# Tuning a minibinder against a CapF C-terminal domain protein

The target was a protein annotated as containing the C-terminal domain of CapF, a capsular polysaccharide assembling protein.

Target sequence: MIQVETLELQGQDERGSNYNWDCSRKGNFILCYRKAGTTSGQHYHEGKNANKNPEIMFLLEGECWMHWSHLEQRKIESIRVKAPARIEIPSMLWHELEAISDCTFIELNSIADVREDSIRVWREDFVQGK

Starting minibinder, 79 residues: GRMSKEQFNKIKSLSDELEENGFDSEAISQLAEVVNTLSEEDYGQMKELAAELEAAETDEEKAEVLDKLLNLFYILVIV

In silico complex, binder last:
């Protein structure tokens, strides 16, 4: 299942707020912007790339649905995520992000990691068992 | 509009062929043809890279351009 952790508020005043997290992952990360109403993903990762086992994302701004399913069950479940949040996606889990608002997030992986370890399964094919 | 399943699968298959089997000019032409069917608004940069791939003369130049094209392609399918 997808794990979602709301980041802990460190402090707040009239200027805004601070949140804190701890992460040891290093590398070239991807900063993504998504317009409200769009979808991304429809794939899973086999976990052969360390930065996709698990995939770690930070939702920095906005709100989204994370749609997911175990490959063998083919029943899509959904979790609503509000920034700021950490999202962990285990290997062998089909997933899709649907932006409810405009979203900003960081994937803690590179494009090379994506190219090495992503298997596309379109939503319509997935629900049909293909 | 967004890339269709058919367009995606053709681009993936042709790019895999080029990476595994070398830069056959017919395969390059077929890849560019599929990329040119994509919308200019959403995929204009991919179209530019496909034209560069067709124009490249050495295998080193072709590999460099294909790498850029694939990086952009995978960006468009990332979560």
């Amino acid at each position: 299942m997808i794990q979602v952790e709301t980041l802990e508020l460190q402090g707040q005043d009239e200027r805004g707020s601070n949140y804190n997290w701890d992460c040891s992952r290093k590398g070239n990360f991807i900063l993504c912007y998504r317009k409200a109403g769009t979808t991304s993903g429809q794939h899973y990762h086999e976990g052969k790339n360390a930065n996709k086992n698990p995939e770690i994302m930070f939702l920095l701004e906005g709100e989204c649905w994370m749609h997911w399913s175990h490959l063998e069950q083919r029943k899509i479940e959904s979790i609503r995520v509000k920034a700021p949040a950490r999202i962990e996606i285990p290997s062998m889990l089909w997933h899709e992000l649907e932006a409810i608002s405009d979203c900003t997030f960081i994937e803690l992986n590179s494009i090379a990691d994506v190219r090495e370890d992503s298997i596309r399964v379109w939503r319509e094919d997935f629900v049909q068992g293909k | 509009g967004r890339m269709s399943k058919e367009q995606f699968n053709k681009i993936k298959s042709l790019s895999d062929e080029l990476e595994e089997n070398g830069f056959d000019s017919e395969a390059i032409s077929q890849l560019a043809e599929v990329v040119n069917t994509l919308s200019e608004e959403d995929y204009g940069q991919m179209k530019e890279l496909a034209a560069e791939l067709e124009a490249a003369e050495t295998d080193e130049e072709k590999a460099e351009v294909l790498d850029k094209l694939l990086n952009l392609f995978y960006i468009l399918v990332i979560v």

The site on the target combined a set of strands, neighboring loops carrying His43, Arg120 and Trp122, and helical segments carrying Ile111, Arg115 and Asp125. In the starting design, the binder's first helix lay against the target's Arg120 and Trp122, while its fourth helix ran past Ile111, Val114 and Arg115.

All structures and outcomes here were computer predictions, with nothing measured at the bench. Each mutant carried one change to the binder and was compared with the parent sequence, meaning the best design up to that point.

1. p.Lys5Arg ranked level with the parent sequence. In the binder's first helix, Lys5 had rested on the target's Trp122 and formed a salt bridge with Asp125. Arginine, also long and positive, did both and reached the target's Glu124 too, without a net benefit. Lysine stayed.

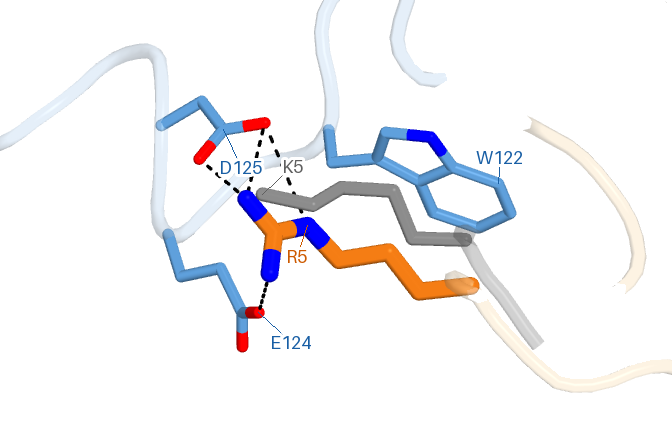
The p.Lys5Arg change beside the target's Trp122, Glu124 and Asp125, with the old side chain in gray, the new one in orange and target residues in blue. Here and below, any dashes link polar atoms that lie close in one sampled model; the text follows the consensus of the predictions, so the two can differ.

2. p.Leu70Gln was predicted to be tolerated. Leu70, in the fourth helix, had leaned against the target's Arg115. Glutamine kept that contact and added a hydrogen bond through its amide, but with no improvement it was not carried forward.

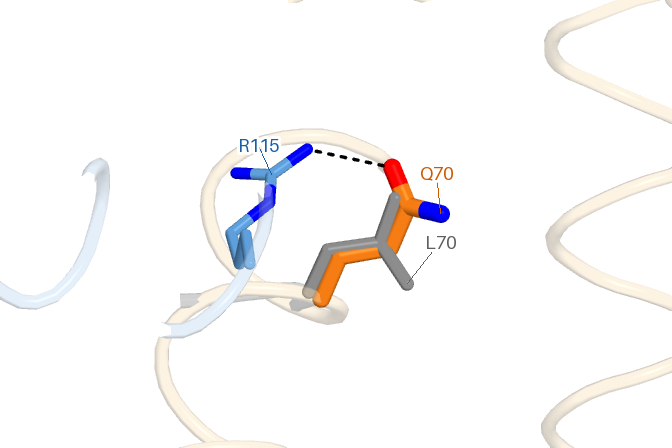
The p.Leu70Gln change next to the target's Arg115.

3. p.Lys5Gln scored about the same as the parent sequence. Neutral glutamine gave up the salt bridge to the target's Asp125, but stayed on Trp122 and hydrogen-bonded to the backbone of Arg120 and Trp122. The binder's Arg2 and Met3 gained contacts while Phe8, Tyr74 and Ile75 lost some, a trade that may have evened out. The parent sequence stood.

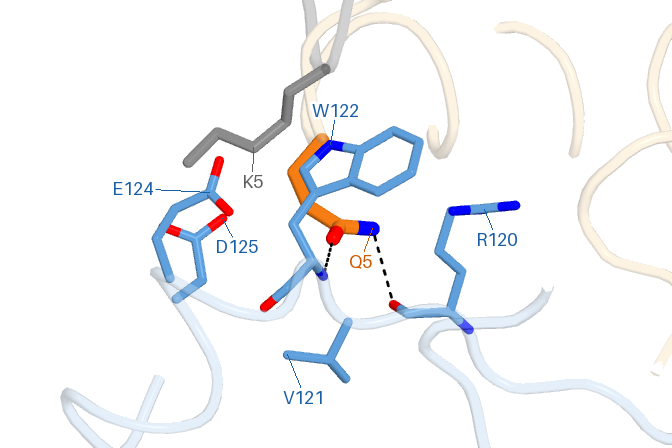
The p.Lys5Gln change with the target's Arg120, Val121, Trp122, Glu124 and Asp125.

4. p.Val77Ala came out neither ahead nor behind in the prediction. Near the end of the fourth helix, Val77 had only grazed the target's Arg120, so shortening it probably sacrificed little. Alanine's backbone hydrogen-bonded to the target's His43, as did that of the binder's Val79. Valine was retained.

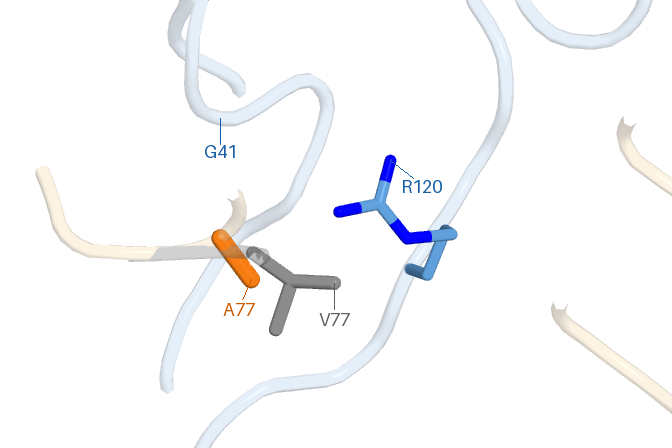
The p.Val77Ala change near the target's Gly41 and Arg120.

5. p.Lys5Glu left the ranking essentially unchanged. Reversing the charge removed the salt bridge to the target's Asp125 and put an acid close to Glu124, yet the side chain still lay on Trp122. Either charge mattered little here, or new backbone hydrogen bonds from the binder's Val79 to the target's His43 and His95 compensated. The change was set aside.

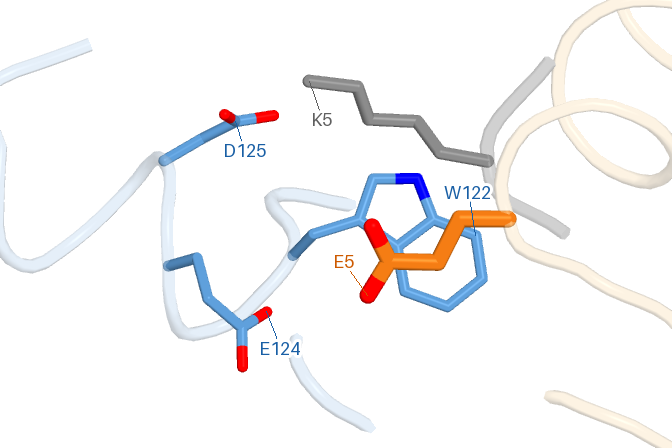
The p.Lys5Glu change beside the target's Trp122, Glu124 and Asp125.

6. p.Ile78Ala ranked alongside the parent sequence. In the binder's C-terminal tail, Ile78 had made only faint contact with the target's Gly41, His43 and Val114. The smaller alanine settled against Val114 and hydrogen-bonded through its backbone to the target's Arg34. These contacts brought no advantage, so isoleucine remained.

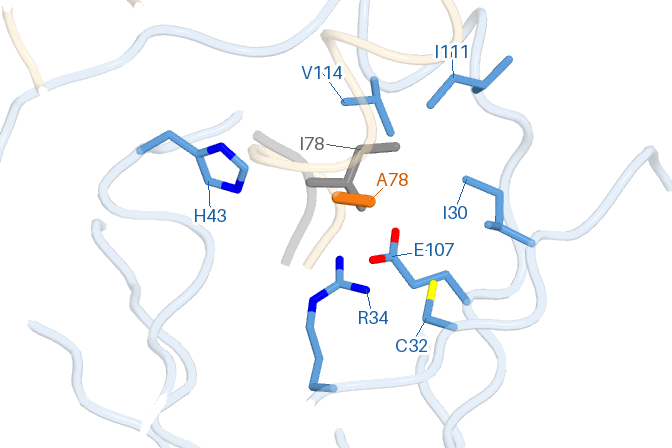
The p.Ile78Ala change among target residues including Arg34, His43 and Val114.

7. p.Leu70Phe made no clear difference to the prediction. Where leucine had lain against the target's Arg115, the aromatic ring hardly reached it. Rings can stack on arginine, but this one did not, and close packing from this position appeared dispensable. Leucine was kept.

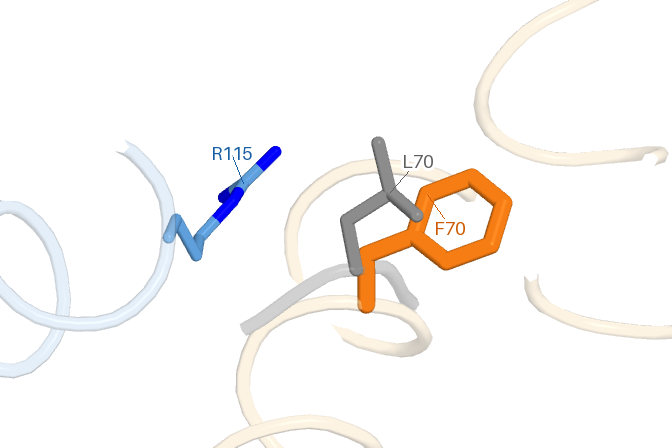
The p.Leu70Phe change near the target's Arg115.

8. p.Ser4Pro was tolerated in the prediction. Ser4, in the loop before the first helix, had just brushed the target's Trp122, and the more rigid proline made no consistent contact. There was apparently little to lose, and the parent sequence was unchanged.

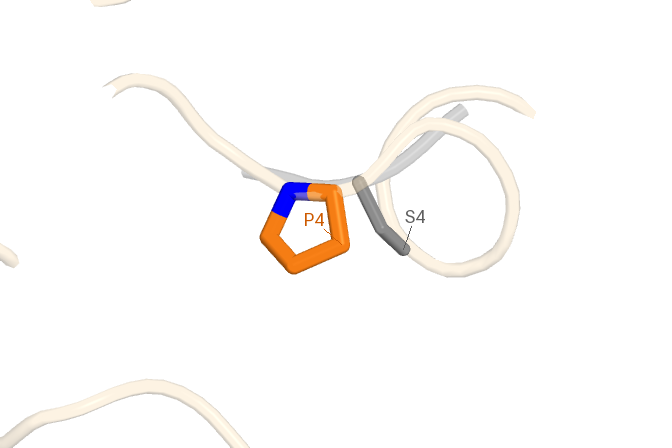
The p.Ser4Pro change, with no target residue near enough to be drawn.

9. p.Leu70Glu scored on a par with the parent sequence. Glutamate replaced leucine's packing against the target's Arg115 with a salt bridge. The binder's Glu19 and Asp67 already paired with that arginine in the parent sequence, so another acid may have been redundant. It was not adopted.

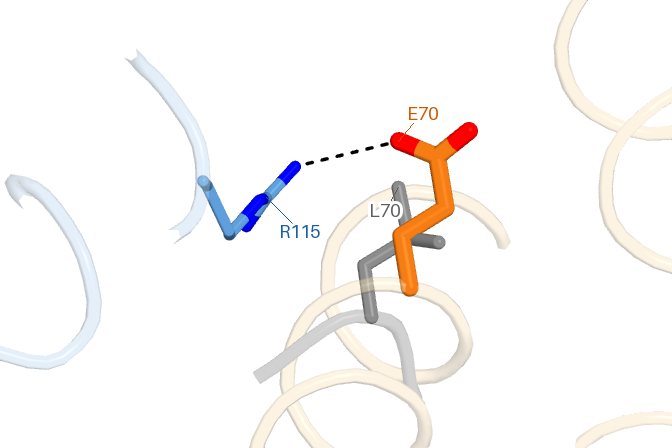
The p.Leu70Glu change next to the target's Arg115.

10. p.Ile78Asn ranked about even with the parent sequence. Isoleucine's slight contacts with the target's Gly41, His43 and Val114 gave way to equally slight ones with Arg34 and Ser40. The polar amide found no steady partner, and the mutant was dropped.

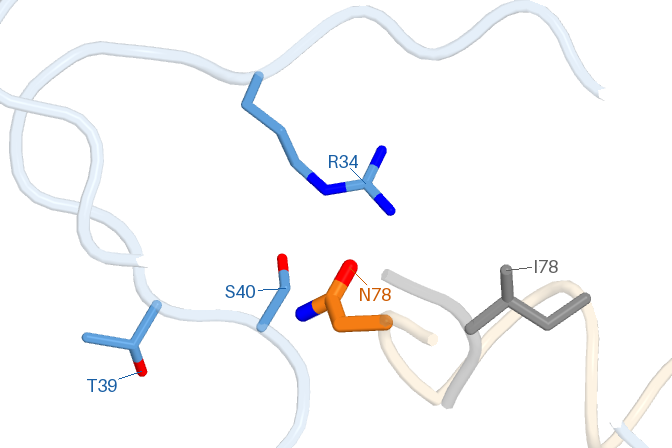
The p.Ile78Asn change near the target's Arg34, Thr39 and Ser40, with the old binder superimposed on the new pose.

11. p.Val79Ile held the same rank as the parent sequence. Val79, the binder's last residue, had hovered over the target's strands. With an extra carbon, isoleucine made fuller contact with the target's Ser40, Gly41, Phe105 and Glu107. The closer fit did not register as a gain, and valine stayed.

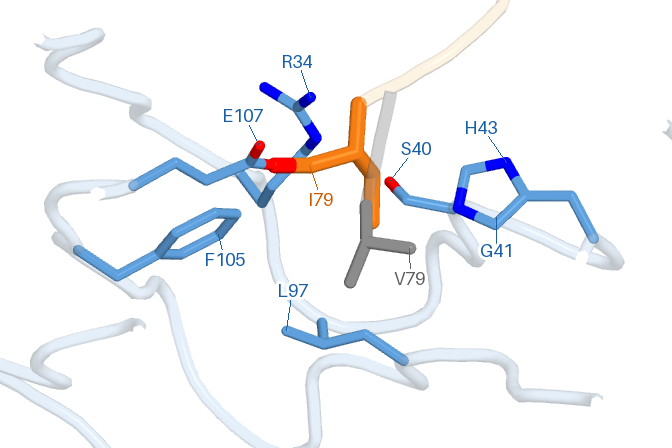
The p.Val79Ile change among target residues including Ser40, Gly41, Phe105 and Glu107.

12. p.Ile75Ser came out ahead in the prediction. Ile75, in the fourth helix, had pressed against the target's Ile111, which the small serine scarcely touched. The binder's Tyr74 also left the target's Val114. In exchange, Ile78 and Val79 settled against the target's Ile30 and Ser40, and Lys5 gained a salt bridge to the target's Glu124. Removing bulk may have let the tail seat better, although the last two contacts had also appeared in mutants that gained nothing. This became the parent sequence.

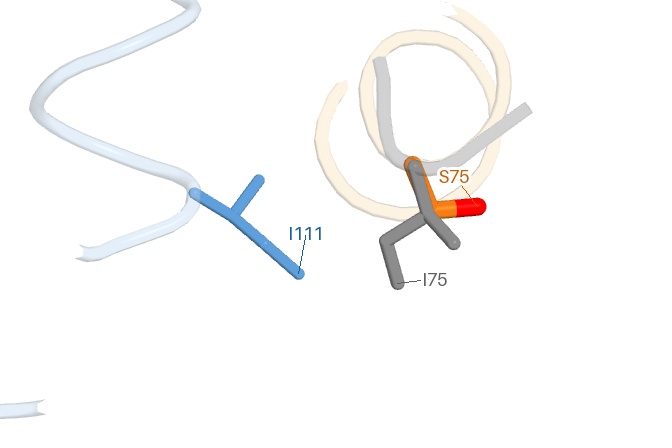
The p.Ile75Ser change beside the target's Ile111.

13. p.Lys5Ile was predicted to be damaging. Lysine had been lying on the target's Trp122 and pairing with Glu124 and Asp125, whereas isoleucine contacted Arg120 instead. The binder's Phe8 and Asn9 also lost Trp122, and Arg2 moved from the target's Thr39 to Trp122 and Glu124. Glutamine and glutamate had been tolerated without salt bridges, albeit in the earlier parent sequence, so the likelier problem was a short, branched side chain unable to lie along the tryptophan. Lysine was retained.

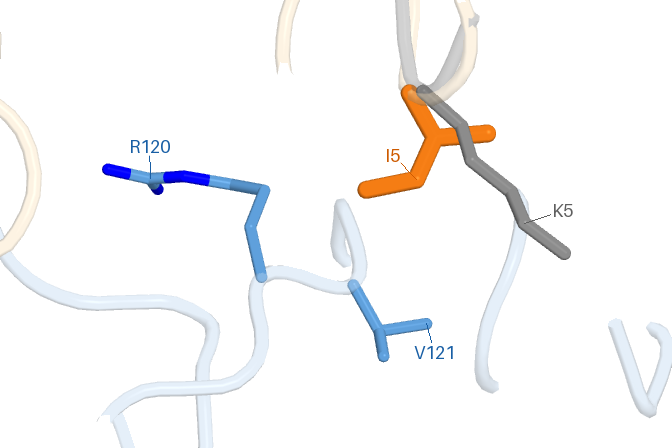
The p.Lys5Ile change near the target's Arg120 and Val121, with the old binder superimposed on the new pose.

14. p.Val77Met scored above the parent sequence. Val77 had by now been resting on the target's His43 and Val114, with a backbone hydrogen bond to His43. Methionine kept both His43 interactions and traded Val114 for Ser118 and Arg120, while the binder's Asn71 and Ile78 gained contact with the target's Ile111. A long, flexible side chain seemed to span these loops in a way that valine and alanine could not. The change joined Ser75 in the parent sequence.

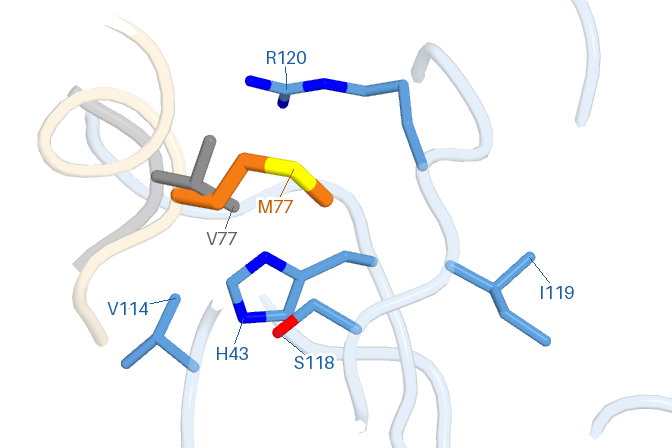
The p.Val77Met change with the target's His43, Val114, Ser118, Ile119 and Arg120.

15. p.Val79Ile, made in this newer parent sequence, ranked neither higher nor lower. Valine had been sitting against the target's Ser40, Leu97 and Phe105, with backbone hydrogen bonds to His43, His95 and Glu107. Isoleucine preserved those bonds and exchanged Phe105 for Arg34 and Met57. Either hydrophobic residue appeared to suit the pocket, and valine remained.

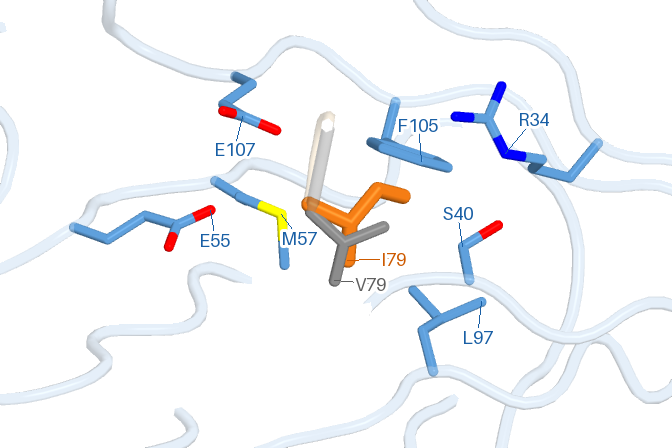
The p.Val79Ile change among target residues including Arg34, Ser40, Met57, Leu97 and Phe105.

16. p.Leu70Gln, also revisited, scored level with the parent sequence. This time a hydrogen bond to the target's Arg115 replaced leucine's packing, and the binder's Asp67 lost its backbone hydrogen bond to that arginine. Position 70 again looked permissive, and leucine stayed.

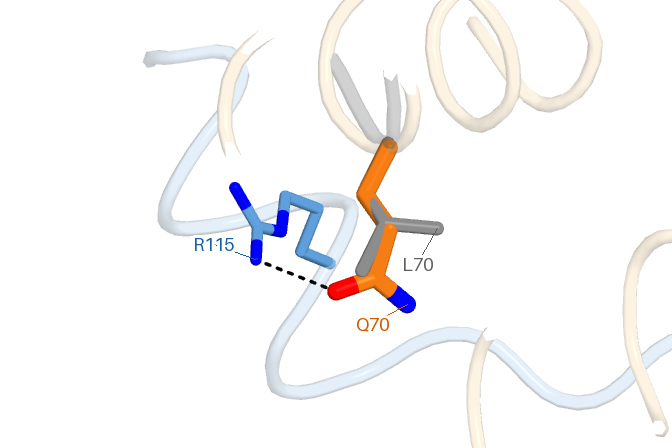
The p.Leu70Gln change beside the target's Arg115.

17. p.Asn71Asp was predicted to be neutral. Asn71, in the fourth helix, had touched the target's Ile111 and hydrogen-bonded to Arg115. The similarly sized aspartate formed a salt bridge with Arg115 but lost Ile111, perhaps an even exchange. It was not carried forward.

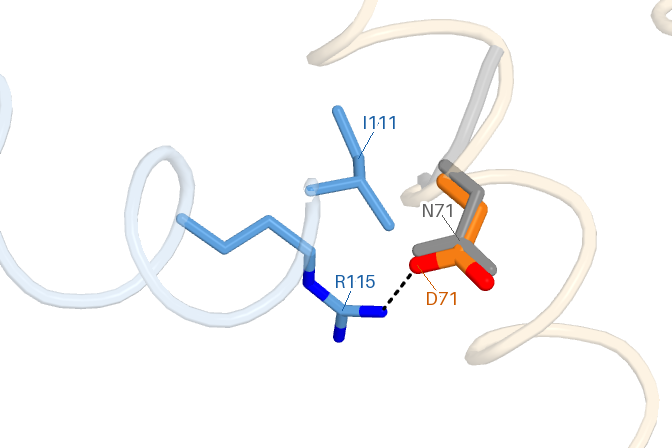
The p.Asn71Asp change with the target's Ile111 and Arg115.

18. p.Asn71Tyr ranked higher than the parent sequence. Tyrosine kept asparagine's contact with the target's Ile111 but not its hydrogen bond to Arg115. Backbone hydrogen bonds from the binder's Asp67 to the target's Arg115, and from Ile78 to the target's Arg34, also disappeared. The contacts alone did not explain the gain, though a broad ring plausibly covered the nonpolar Ile111 better than a small polar group. Tyr71 entered the parent sequence.

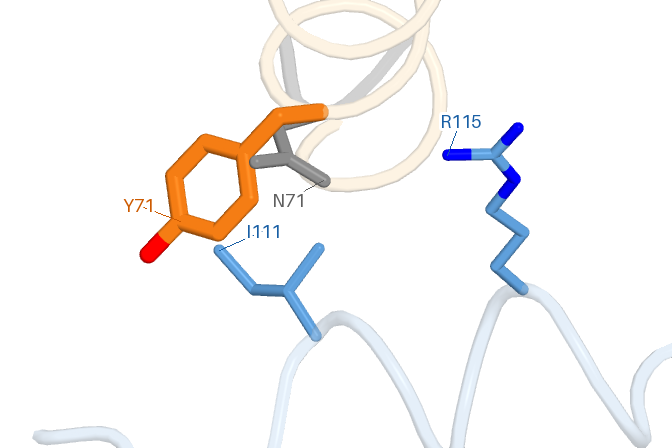
The p.Asn71Tyr change with the target's Ile111 and Arg115.

19. p.Asp67Leu came out behind in the prediction. From the fourth helix, Asp67 had formed a salt bridge with the target's Arg115. Uncharged leucine made only glancing contact, and the binder's Leu70 slipped off the arginine too. Since packing from position 70 had proved expendable before, the lost charge pair was the likelier cause. Aspartate was kept.

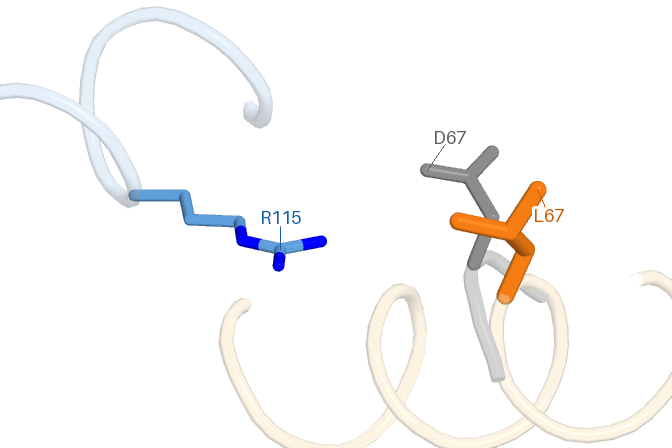
The p.Asp67Leu change near the target's Arg115.

The best design was mutant 18, which carried p.Asn71Tyr, p.Ile75Ser and p.Val77Met. It ranked far higher than the starting design, and its interface was predicted with confidence.

Final sequence: GRMSKEQFNKIKSLSDELEENGFDSEAISQLAEVVNTLSEEDYGQMKELAAELEAAETDEEKAEVLDKLLYLFYSLMIV

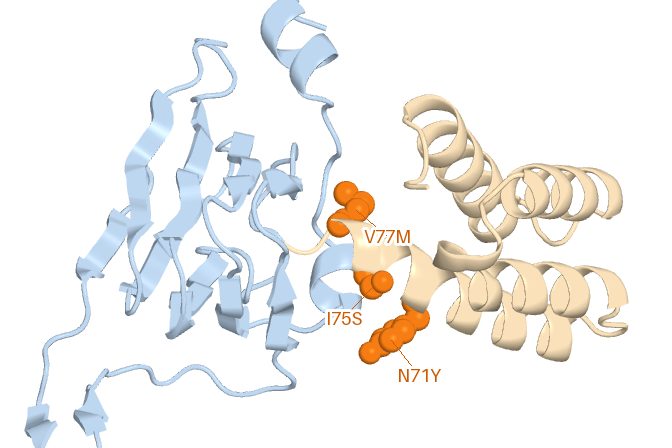
The whole final complex, with the target in pale blue, the binder in pale orange and the side chains that differ from the start as orange spheres.

At the binder's N-terminal end, the predictions favored a long, unbranched side chain at position 5 lying on the target's Trp122, supported by Phe8 and Asn9. Around the target's Arg115, they favored keeping the acidic Asp67, with Glu19 supplying another salt bridge and Leu70 and Tyr74 alongside. Position 70 accepted varied chemistry.

Toward the C-terminus, the predictions favored an aromatic residue at binder position 71 against the target's Ile111, a small one at 75, and a long, flexible hydrophobic one at 77 reaching the target's His43, Ser118 and Arg120. In the final model, the binder's Ile78 lay on the target's Ile30 and Ile111, while Val79, interchangeable with isoleucine, sat against the strands and hydrogen-bonded through its backbone to the target's His43, His95 and Glu107. The choices to avoid, judging by these predictions, were isoleucine at binder positions 5 and 75 and a nonpolar replacement for Asp67. Extra acids facing the target's Arg115 brought no predicted gain.